A phenylalanine in a surface loop, with a proline-rich turn and a charged strand among its neighbours in the binding site, gives this target a distinctive face. The target is an Fe-S-cluster oxidoreductase from Methanocella, possibly just one domain of it, and its partner here is a helical minibinder of 77 residues. Every structure and every effect on binding described below is computed, and none is measured.

Target sequence: MGCPSTSFFEKCKKCKACCRAASSFVRIYVCRHEEDLIKLLRADGMDEAYITVPPSASCRFLGDDGCILGDIKPFQCRLYPLLILSDGSLGLDPACTYSGEYISRLSDHSSDARRHLEAMKREAATLTDKERQLLSEWSRYVCDIVKLY

Starting binder: DFMAEVYRYLETFSPEDRRSFYRVQDELFDLSMREGLRFSGARDFMRVFLDVARRNDPNQELWDALEEFAEDYFRRN

Structure prediction before any mutation:
Amino acid sequence: MGCPSTSFFEKCKKCKACCRAASSFVRIYVCRHEEDLIKLLRADGMDEAYITVPPSASCRFLGDDGCILGDIKPFQCRLYPLLILSDGSLGLDPACTYSGEYISRLSDHSSDARRHLEAMKREAATLTDKERQLLSEWSRYVCDIVKLY
Amino acid sequence: DFMAEVYRYLETFSPEDRRSFYRVQDELFDLSMREGLRFSGARDFMRVFLDVARRNDPNQELWDALEEFAEDYFRRN
């Protein structure tokens, strides 16, 4: 499922910061329910279990107007700025430029941030324990994660 | 973006060549995580990548081509 084309995420098309790696590799894990993405990666000759962004590079799917994968954008990317924590709960990465705005909108039940959070909770509930563990691996590298209750 | 140019260049090679490239990238990823490697830029990354490639994958024609491509890129930039 692609992220709804909500107004909140239209800003990400210009920012692009989370689609770039600095001095270390970034790896985005692909979940088994993401069948169309898996098919695409396999056809490209990649390991369909993940997308790897090498140091000092942009993700190969980053285009001028944002991610070119559209609706099949990886779950981990659609989840961001939310993170899966090691205990299975969700946190928020304060490094995202829009995290402050995201938090401020959560108290409004009809906000795009609230809708995103609830949609991501539902999708995260479908993950296997192995997938949840793999996705939580990257949370260990994120400083000052904001816990969401 | 150097890697964007590399990906475009790889499209001129066979699917088997592209699989070799991605296999080596995965090997370097594993090594980097085990040893805590950090890279100071695209030139540094590609130098290490090619060293790993030549030691772990027999497709020397591919690695020669990528080395020449990278040298030309960094000479221009």

That phenylalanine is the target's Phe25. The site also includes its loop neighbours Ser23 and Ser24, the strand residues Arg27, Tyr50 and Thr52, the stretch around Met46, and the loop from Pro54 to Arg60. All changes are made in the binder. Each mutant is built on the current lead, initially the starting design, and compared with it.

What follows from p.Met3Ile with p.Phe39Lys? Met3, in the first helix, rests on the target's Pro54 and Ala57, while loop residue Phe39 covers target Pro55 and forms a backbone hydrogen bond with target Ser23. The mutant scores far below the current lead. No reliable bound arrangement emerges, so its contacts cannot be read. A branched side chain and a charged one may fit these nonpolar spots poorly, but either could be responsible.

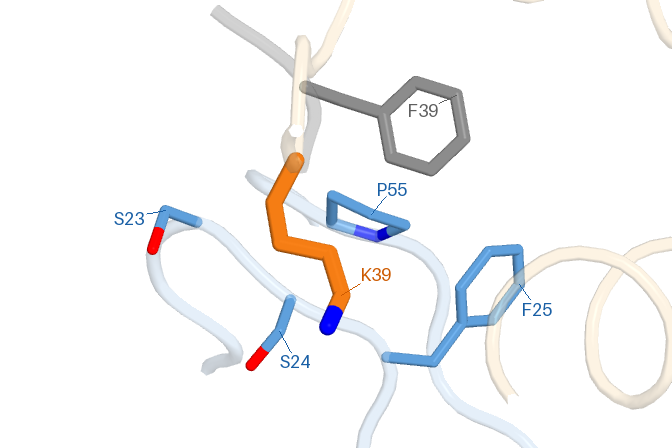
Binder p.Phe39Lys near target Ser23, Phe25 and Pro55, with the old side chain gray, the new one orange and target residues blue. Dashes in these pictures mark polar contacts in a single prediction; the text goes by what most predictions agree on, which may be fewer bonds.

How does p.Asp26Met fare alongside p.Phe45Leu? Asp26, in the second helix, makes a salt bridge with target Arg27 and a hydrogen bond with target Tyr50, though it lies near the like charge of target Asp47. Phe45, in the third helix, meets the target's Phe25, Pro54 and Pro55. Together the changes are predicted to diminish binding sharply. Met26 leans on Arg27 and Tyr50 without polar bonds, and Leu45 loses Pro54. Binder Asp30 now pairs with Arg27, apparently without making up the difference.

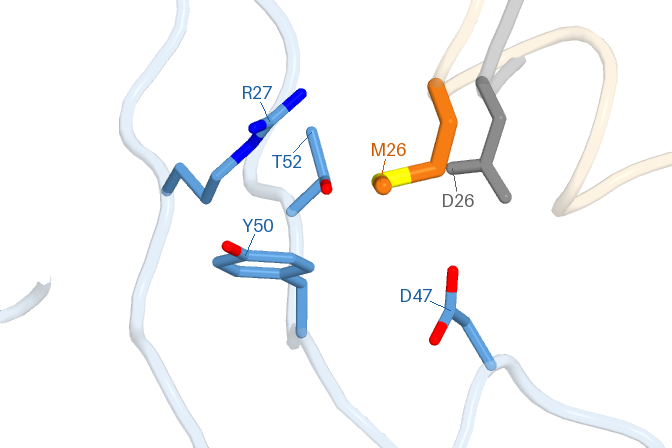
Binder p.Asp26Met beside target Arg27, Asp47 and Tyr50.

Where does p.Asp26Ser with p.Phe29Leu land? Asp26 bonds to the target's Arg27 and Tyr50, and Phe29, a helical turn along, lies against target Phe25 and Arg27. This mutant scores below the current lead. Ser26 keeps the hydrogen bond to Tyr50, the salt bridge passes to binder Asp30, and Leu29 adds target Thr52. Losing the well-placed charge or the aromatic ring may outweigh these gains.

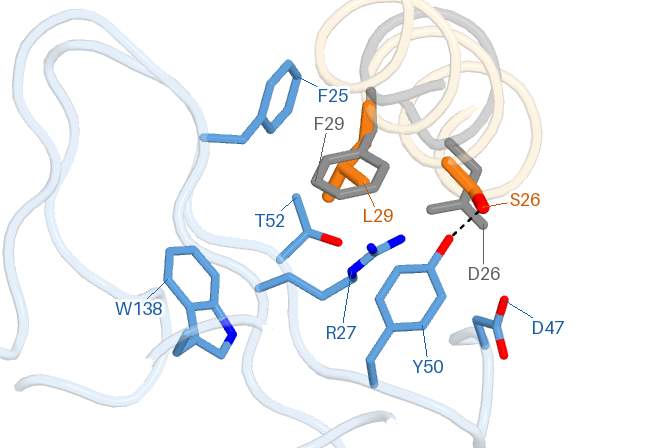
Binder p.Asp26Ser and p.Phe29Leu among target Phe25, Arg27, Tyr50 and Thr52.

What if p.Glu11Lys accompanies p.Phe45Leu? Glu11, in the first helix, only grazes target Arg60, whereas Phe45 touches target Phe25 and both prolines. The pair is predicted to diminish binding. Lys11 makes no lasting contact, and Leu45 retains only Pro55. Leucine probably fills less of this surface than a ring does, although a positive charge near Arg60 could also cost something.

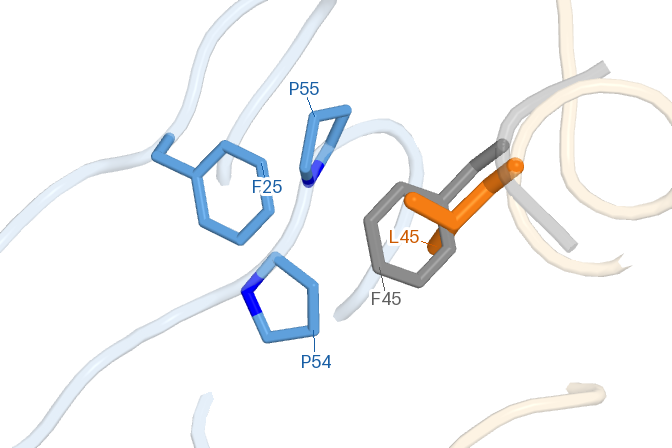
Binder p.Phe45Leu facing target Phe25, Pro54 and Pro55.

How does the second helix respond to p.Tyr22Pro and p.Phe29Ile? Tyr22 lies on target Met46 and hydrogen-bonds to target Arg60, and Phe29 contacts target Phe25 and Arg27. The result scores well below the current lead. Pro22 keeps Met46 but loses Arg60, Ile29 adds target Thr52, and binder Asp26 lets go of target Arg27 and Tyr50. Proline lacks the backbone hydrogen a helix needs, so distortion spreading to Asp26 is a plausible cause.

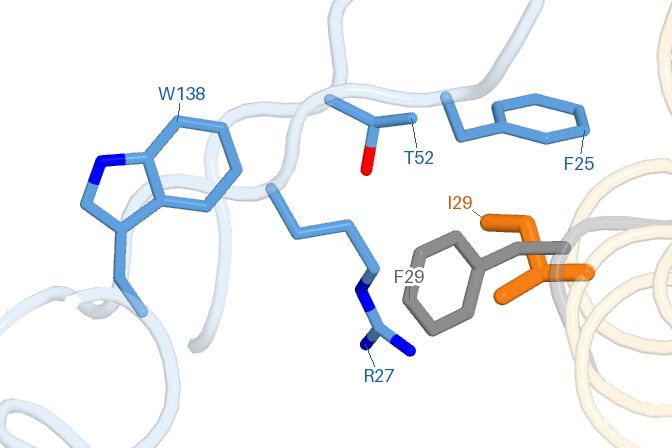
Binder p.Phe29Ile next to target Phe25, Arg27 and Thr52.

What comes of p.Leu37Phe with p.Phe45Gln? Loop residue Leu37 brushes the target's Ser23 and Ser24, and Phe45 sits against target Phe25, Pro54 and Pro55. Binding is predicted to diminish greatly. Phe37 finds no regular partner, Gln45 merely skims the prolines, and binder Arg38 loses its hydrogen bond to Ser23. A polar amide seems a poor substitute for a ring on this greasy patch.

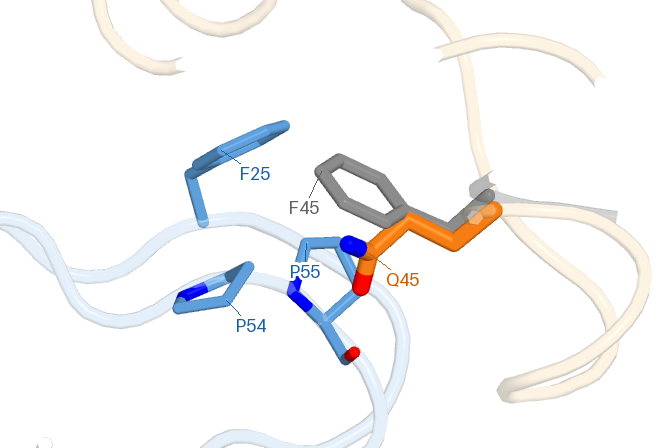
Binder p.Phe45Gln opposite target Phe25, Pro54 and Pro55.

And p.Ser32Asn combined with p.Phe45Leu? Ser32, in the second helix, touches target Phe25, as does Phe45 in addition to its proline contacts. The combination scores below the current lead. Asn32 stays on Phe25, but Leu45 reaches only the prolines, and binder Arg38 comes away from target Ser23. Leu45 misses part of the patch in each mutant so far that carries it, which suggests that it is too small.

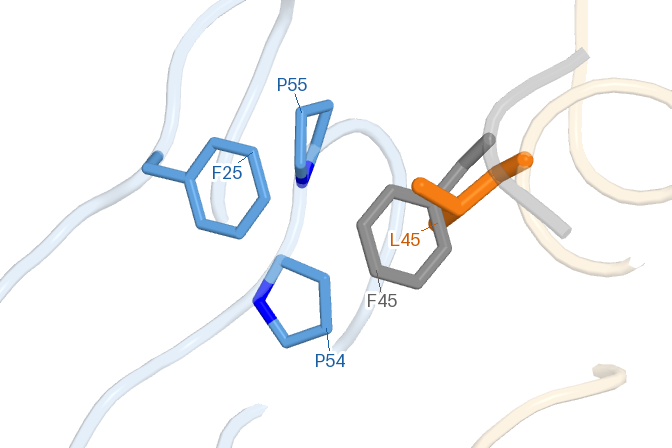
Binder p.Phe45Leu with target Phe25, Pro54 and Pro55.

What is the effect of p.Phe29Asp, p.Leu37Lys and p.Arg38Tyr? Phe29 lies on the target's Phe25 and Arg27, Leu37 is at the fringe of target Ser23 and Ser24, and Arg38 hydrogen-bonds to both serines. These changes are predicted to diminish binding. Asp29 and binder Asp30 form salt bridges with Arg27, while binder Asp26 loses its own and its hydrogen bond to target Tyr50. Tyr38 touches the serines without bonding, and Lys37 has no stable partner. The new acid may largely displace an existing interaction.

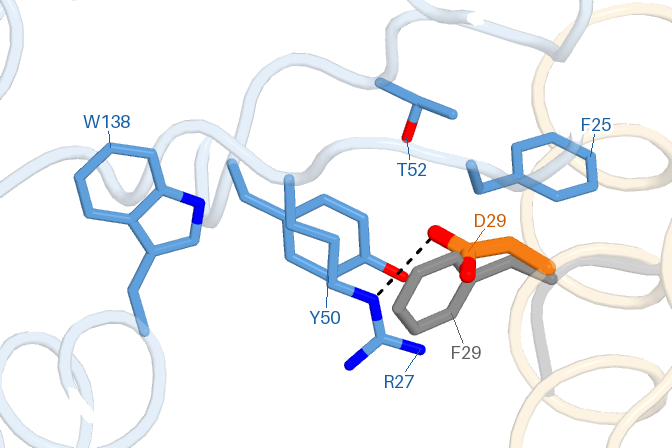
Binder p.Phe29Asp amid target Phe25, Arg27, Tyr50 and Thr52.

How do the loop changes p.Phe39Val and p.Gly41Gln turn out? Phe39 covers target Pro55 and bonds through its backbone to target Ser23, and Gly41 just reaches target Ser56. The current lead scores above this mutant. Val39 keeps the Ser23 bond but leaves Pro55, and Gln41 remains marginal. The backbone at binder positions 39 and 40 gains hydrogen bonds to Ser56, which may not repay the lost ring or the lost flexibility of glycine.

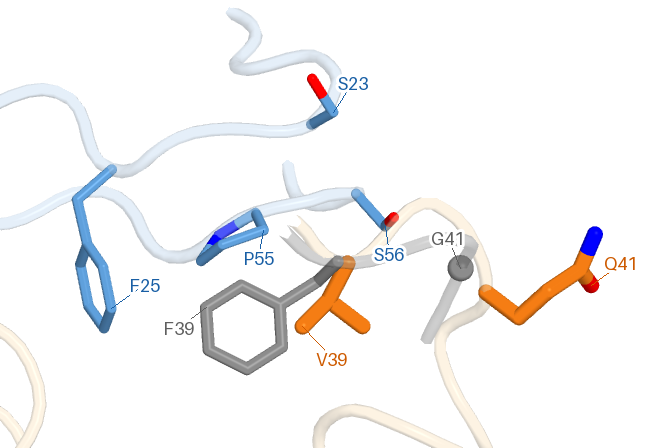
Binder p.Phe39Val and p.Gly41Gln near target Ser23, Pro55 and Ser56.

What happens with p.Tyr22Glu and p.Phe39Ala? Tyr22 engages the target's Met46 and Arg60, and Phe39 engages target Ser23 and Pro55. A steep drop in binding is predicted. The model cannot place the binder with confidence. Removing aromatic rings from separate parts of the interface may leave too little nonpolar contact to hold it.

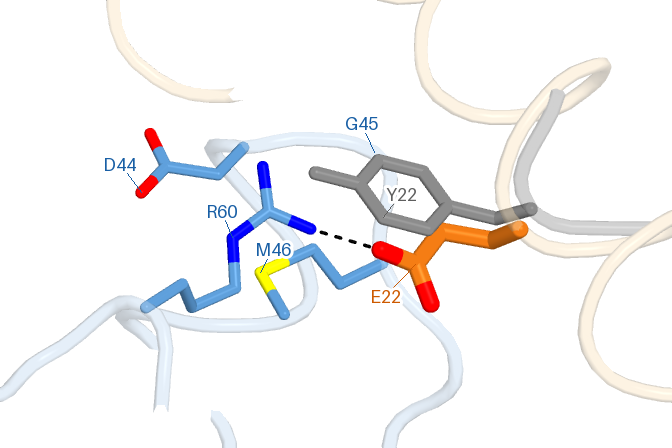
Binder p.Tyr22Glu beside target Asp44, Met46 and Arg60.

Where do p.Asp1Asn, p.Phe29Trp and p.Ala42Leu leave the design? Asp1 hydrogen-bonds to the side chain and backbone of target Ser58, Phe29 meets target Phe25 and Arg27, and Ala42, in the third helix, skims target Ser56. The mutant scores far below the current lead. Its position on the target is uncertain. Crowding by the larger side chains at 29 and 42 is possible, but there are no contacts to confirm it.

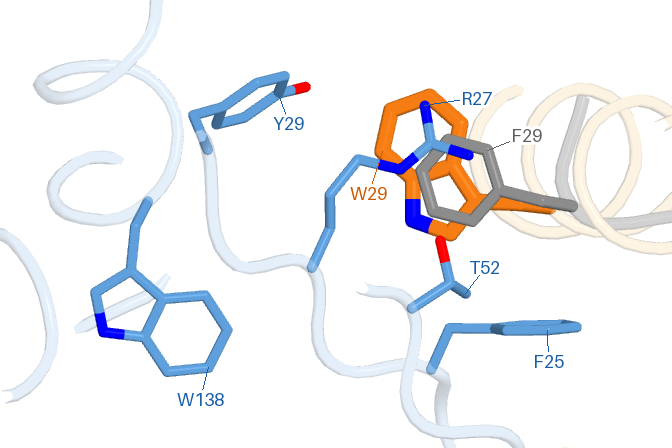
Binder p.Phe29Trp near target Phe25, Arg27 and Trp138.

What about p.Glu11Ala together with p.Tyr22Leu? Glu11 has only a glancing contact with target Arg60, while Tyr22 hydrogen-bonds to that arginine and rests on target Met46. The pair is predicted to boost binding, and this mutant becomes the current lead. Leu22 keeps Met46 but gives up Arg60, Ala11 is clear of the target, and binder Arg19 leaves target Gly45. The contacts do not explain the gain, though alanine's preference for helices might contribute.

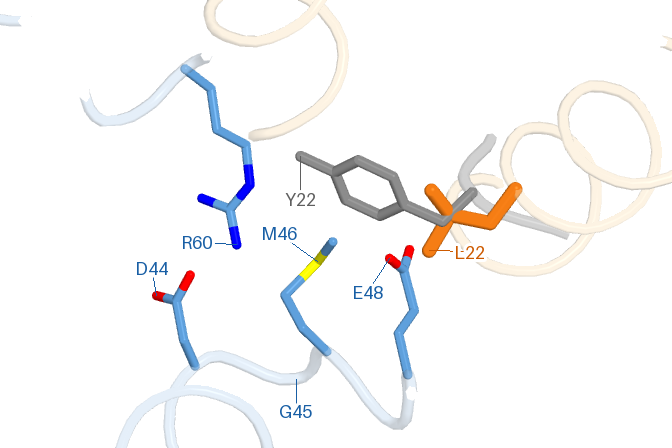
Binder p.Tyr22Leu by target Gly45, Met46 and Arg60.

How does the design take p.Asp1Gln, p.Phe29Trp and p.Gly41Gln? Asp1 bonds to target Ser58, Phe29 lies against target Phe25 and Arg27, and Gly41 borders target Ser56. They are predicted to diminish binding severely. Again no trustworthy complex appears. Both Trp29 mutants end this way, hinting at excess bulk, but both also remove the acid at binder position 1.

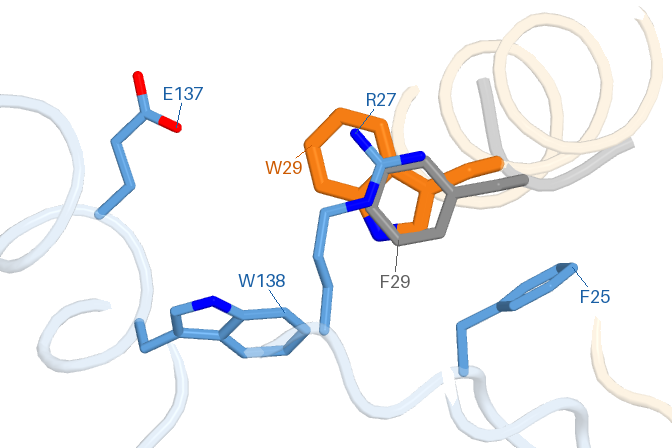
Binder p.Phe29Trp with target Phe25, Arg27 and Trp138.

What results from p.Pro15Leu and p.Leu22Tyr? Pro15, early in the second helix, has no regular target partner, and Leu22 touches target Met46. This mutant scores above the current lead and replaces it. Tyr22 regains its hydrogen bond to target Arg60, and Leu15 lightly contacts the target from Arg42 to Gly45. Binder Arg18 now bonds to the backbone of target Asp44, and binder Arg19 returns to Gly45. The helix seems to seat more closely, though the credit cannot be divided between the changes.

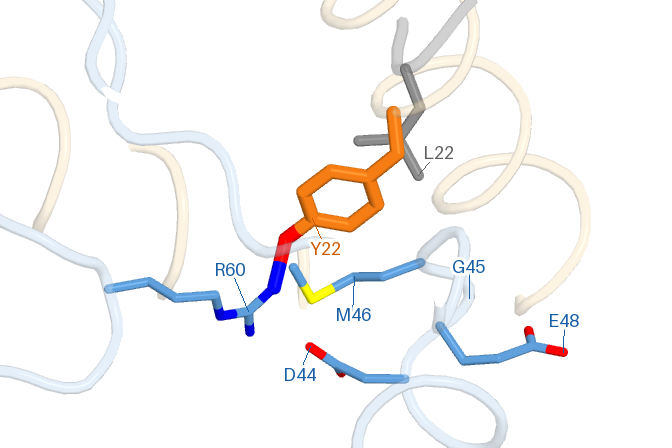
Binder p.Leu22Tyr alongside target Asp44, Met46 and Arg60.

What do p.Asp1Glu, p.Phe2Leu and p.Phe69Ala do? Asp1 hydrogen-bonds to target Ser58, while Phe2 in the first helix and Phe69 in the fourth make no persistent target contact. They are predicted to boost binding, and all are carried into the current lead. Glu1 keeps the Ser58 bonds, and its longer side chain also lies against target Ala57. That extra reach may help, but Leu2 and Ala69, still away from the target, could act through the binder's fold.

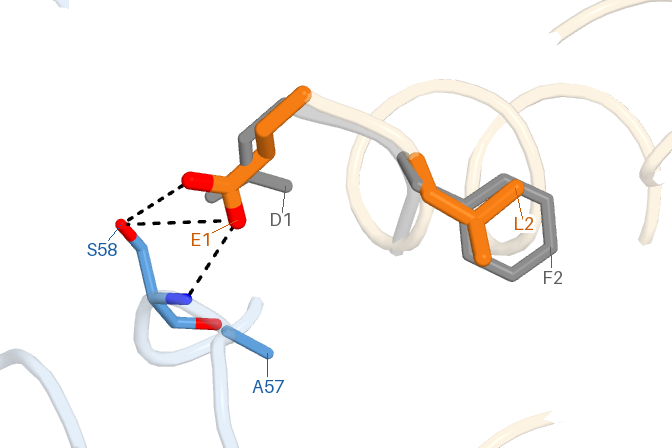
Binder p.Asp1Glu and p.Phe2Leu near target Ala57 and Ser58.

How does p.Leu37Lys with p.Phe39Leu compare? Leu37 grazes the target's Ser23 and Ser24, and Phe39 holds target Ser23 by its backbone and Pro55 by its ring. The mutant scores below the current lead. Leu39 preserves both interactions, Lys37 makes no lasting contact, and the backbone of binder Gly41 gains a hydrogen bond to target Ser56. The contacts offer no clear explanation, though leucine may cover proline less well than a flat ring.

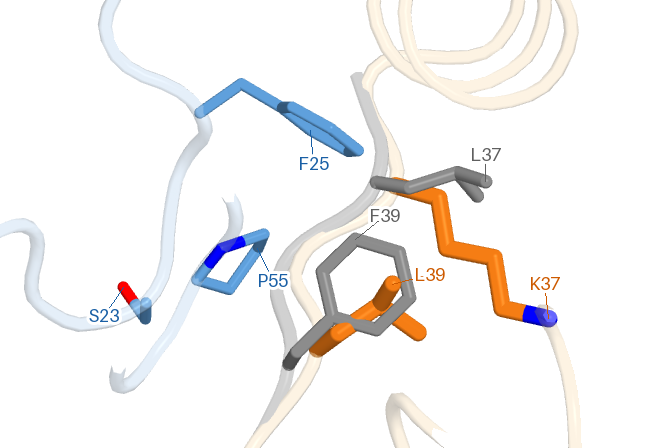
Binder p.Leu37Lys and p.Phe39Leu by target Ser23, Phe25 and Pro55.

What is the outcome of p.Tyr7Lys, p.Leu28Met and p.Phe29Tyr? Tyr7, in the first helix, lies against target Arg60, Leu28 touches target Phe25, and Phe29 touches both Phe25 and target Arg27. Predicted binding is much diminished. Met28 and Tyr29 keep the same partners, but Lys7 only brushes Arg60 and target Pro54. Replacing a ring beside arginine with another positive charge is a likely cost, although the other changes may add to it.

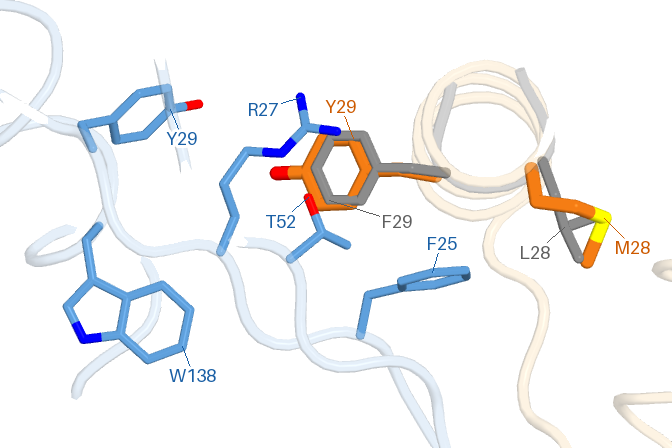
Binder p.Leu28Met and p.Phe29Tyr around target Phe25 and Arg27.

Where does a mutant with p.Glu1Asp, p.Ala42Pro and p.Phe45Gln stand? Glu1 contacts the target's Ala57 and Ser58, Ala42 skims target Ser56, and Phe45 covers target Phe25, Pro54 and Pro55. It scores below the current lead. Asp1 loses Ala57, Pro42 leaves Ser56, and Gln45 again hardly reaches the prolines. Binder Phe39 also loses its backbone bond to target Ser23, so the whole loop region may have loosened.

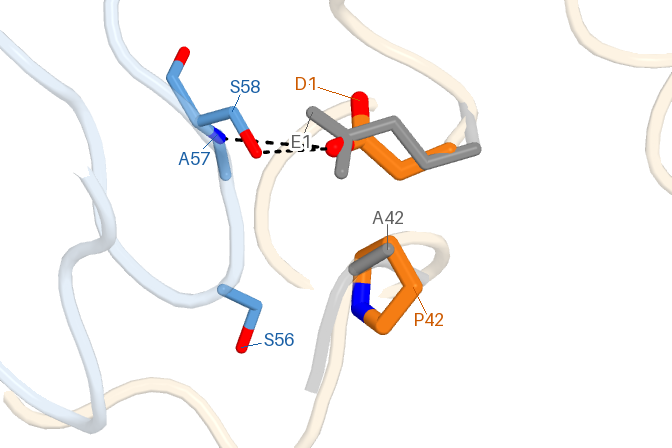
Binder p.Glu1Asp and p.Ala42Pro near target Ser56, Ala57 and Ser58.

What do p.Glu1Asp, p.Leu28Phe and p.Ser32Ala bring? Glu1 meets the target's Ala57 and Ser58, and Leu28 and Ser32 both lie against target Phe25. The set is predicted to diminish binding substantially. Asp1 loses Ala57, while Phe28 and Ala32 stay on Phe25. Binder Gln25 leaves target Thr52 and binder Asp26 loses its hydrogen bond to target Tyr50, despite a new salt bridge from binder Asp30 to target Arg27. The bulkier Phe28 may nudge the helix out of place.

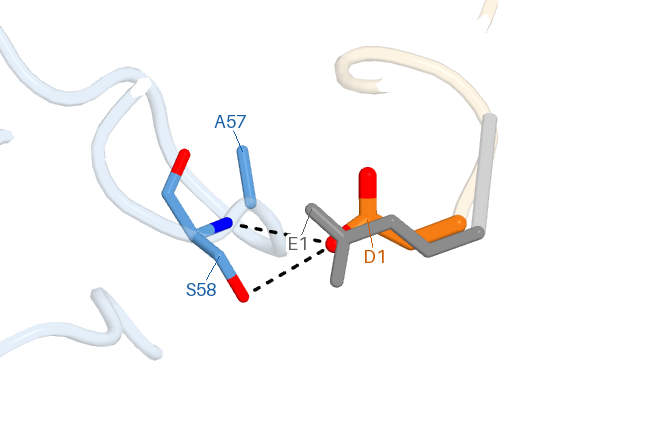
Binder p.Glu1Asp beside target Ala57 and Ser58.

The best design overall carries p.Asp1Glu, p.Phe2Leu, p.Glu11Ala, p.Pro15Leu and p.Phe69Ala, with Tyr22 restored. It scores far above the starting design, and its interface is modelled with confidence.

Final binder: ELMAEVYRYLATFSLEDRRSFYRVQDELFDLSMREGLRFSGARDFMRVFLDVARRNDPNQELWDALEEAAEDYFRRN

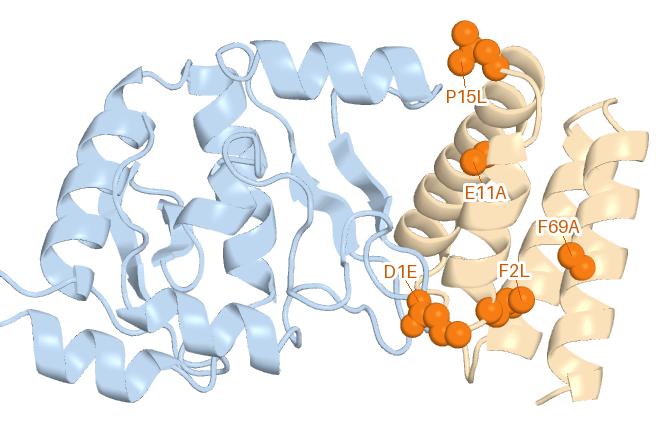
The whole final complex, with the target pale blue, the binder pale orange and the side chains that differ from the start as orange spheres.

Because the changes always come in groups, preferences at single positions remain inferences. The predictions favor a nonpolar cover over the target's Phe25, Pro54 and Pro55, supplied by phenylalanines at binder positions 29, 39 and 45, with Leu28 and Ser32 beside Phe25 and Met3 on Pro54. They favor aspartate at binder position 26 for target Arg27 and Tyr50, and tyrosine at 7 for target Arg60. Binder position 22 suits a side chain that can lie on target Met46, either leucine or a tyrosine that also bonds to Arg60.

The predicted gains come from the edges of this core, in designs with glutamate at binder position 1 for target Ala57 and Ser58, alanine at 11, and leucine at 15 near target Asp44. The predictions argue against smaller or polar replacements for the binder's central phenylalanines, extra bulk at 28 or 29, proline at 22, lysine facing target Arg60, and giving up the bonds of binder Asp26 for a salt bridge elsewhere.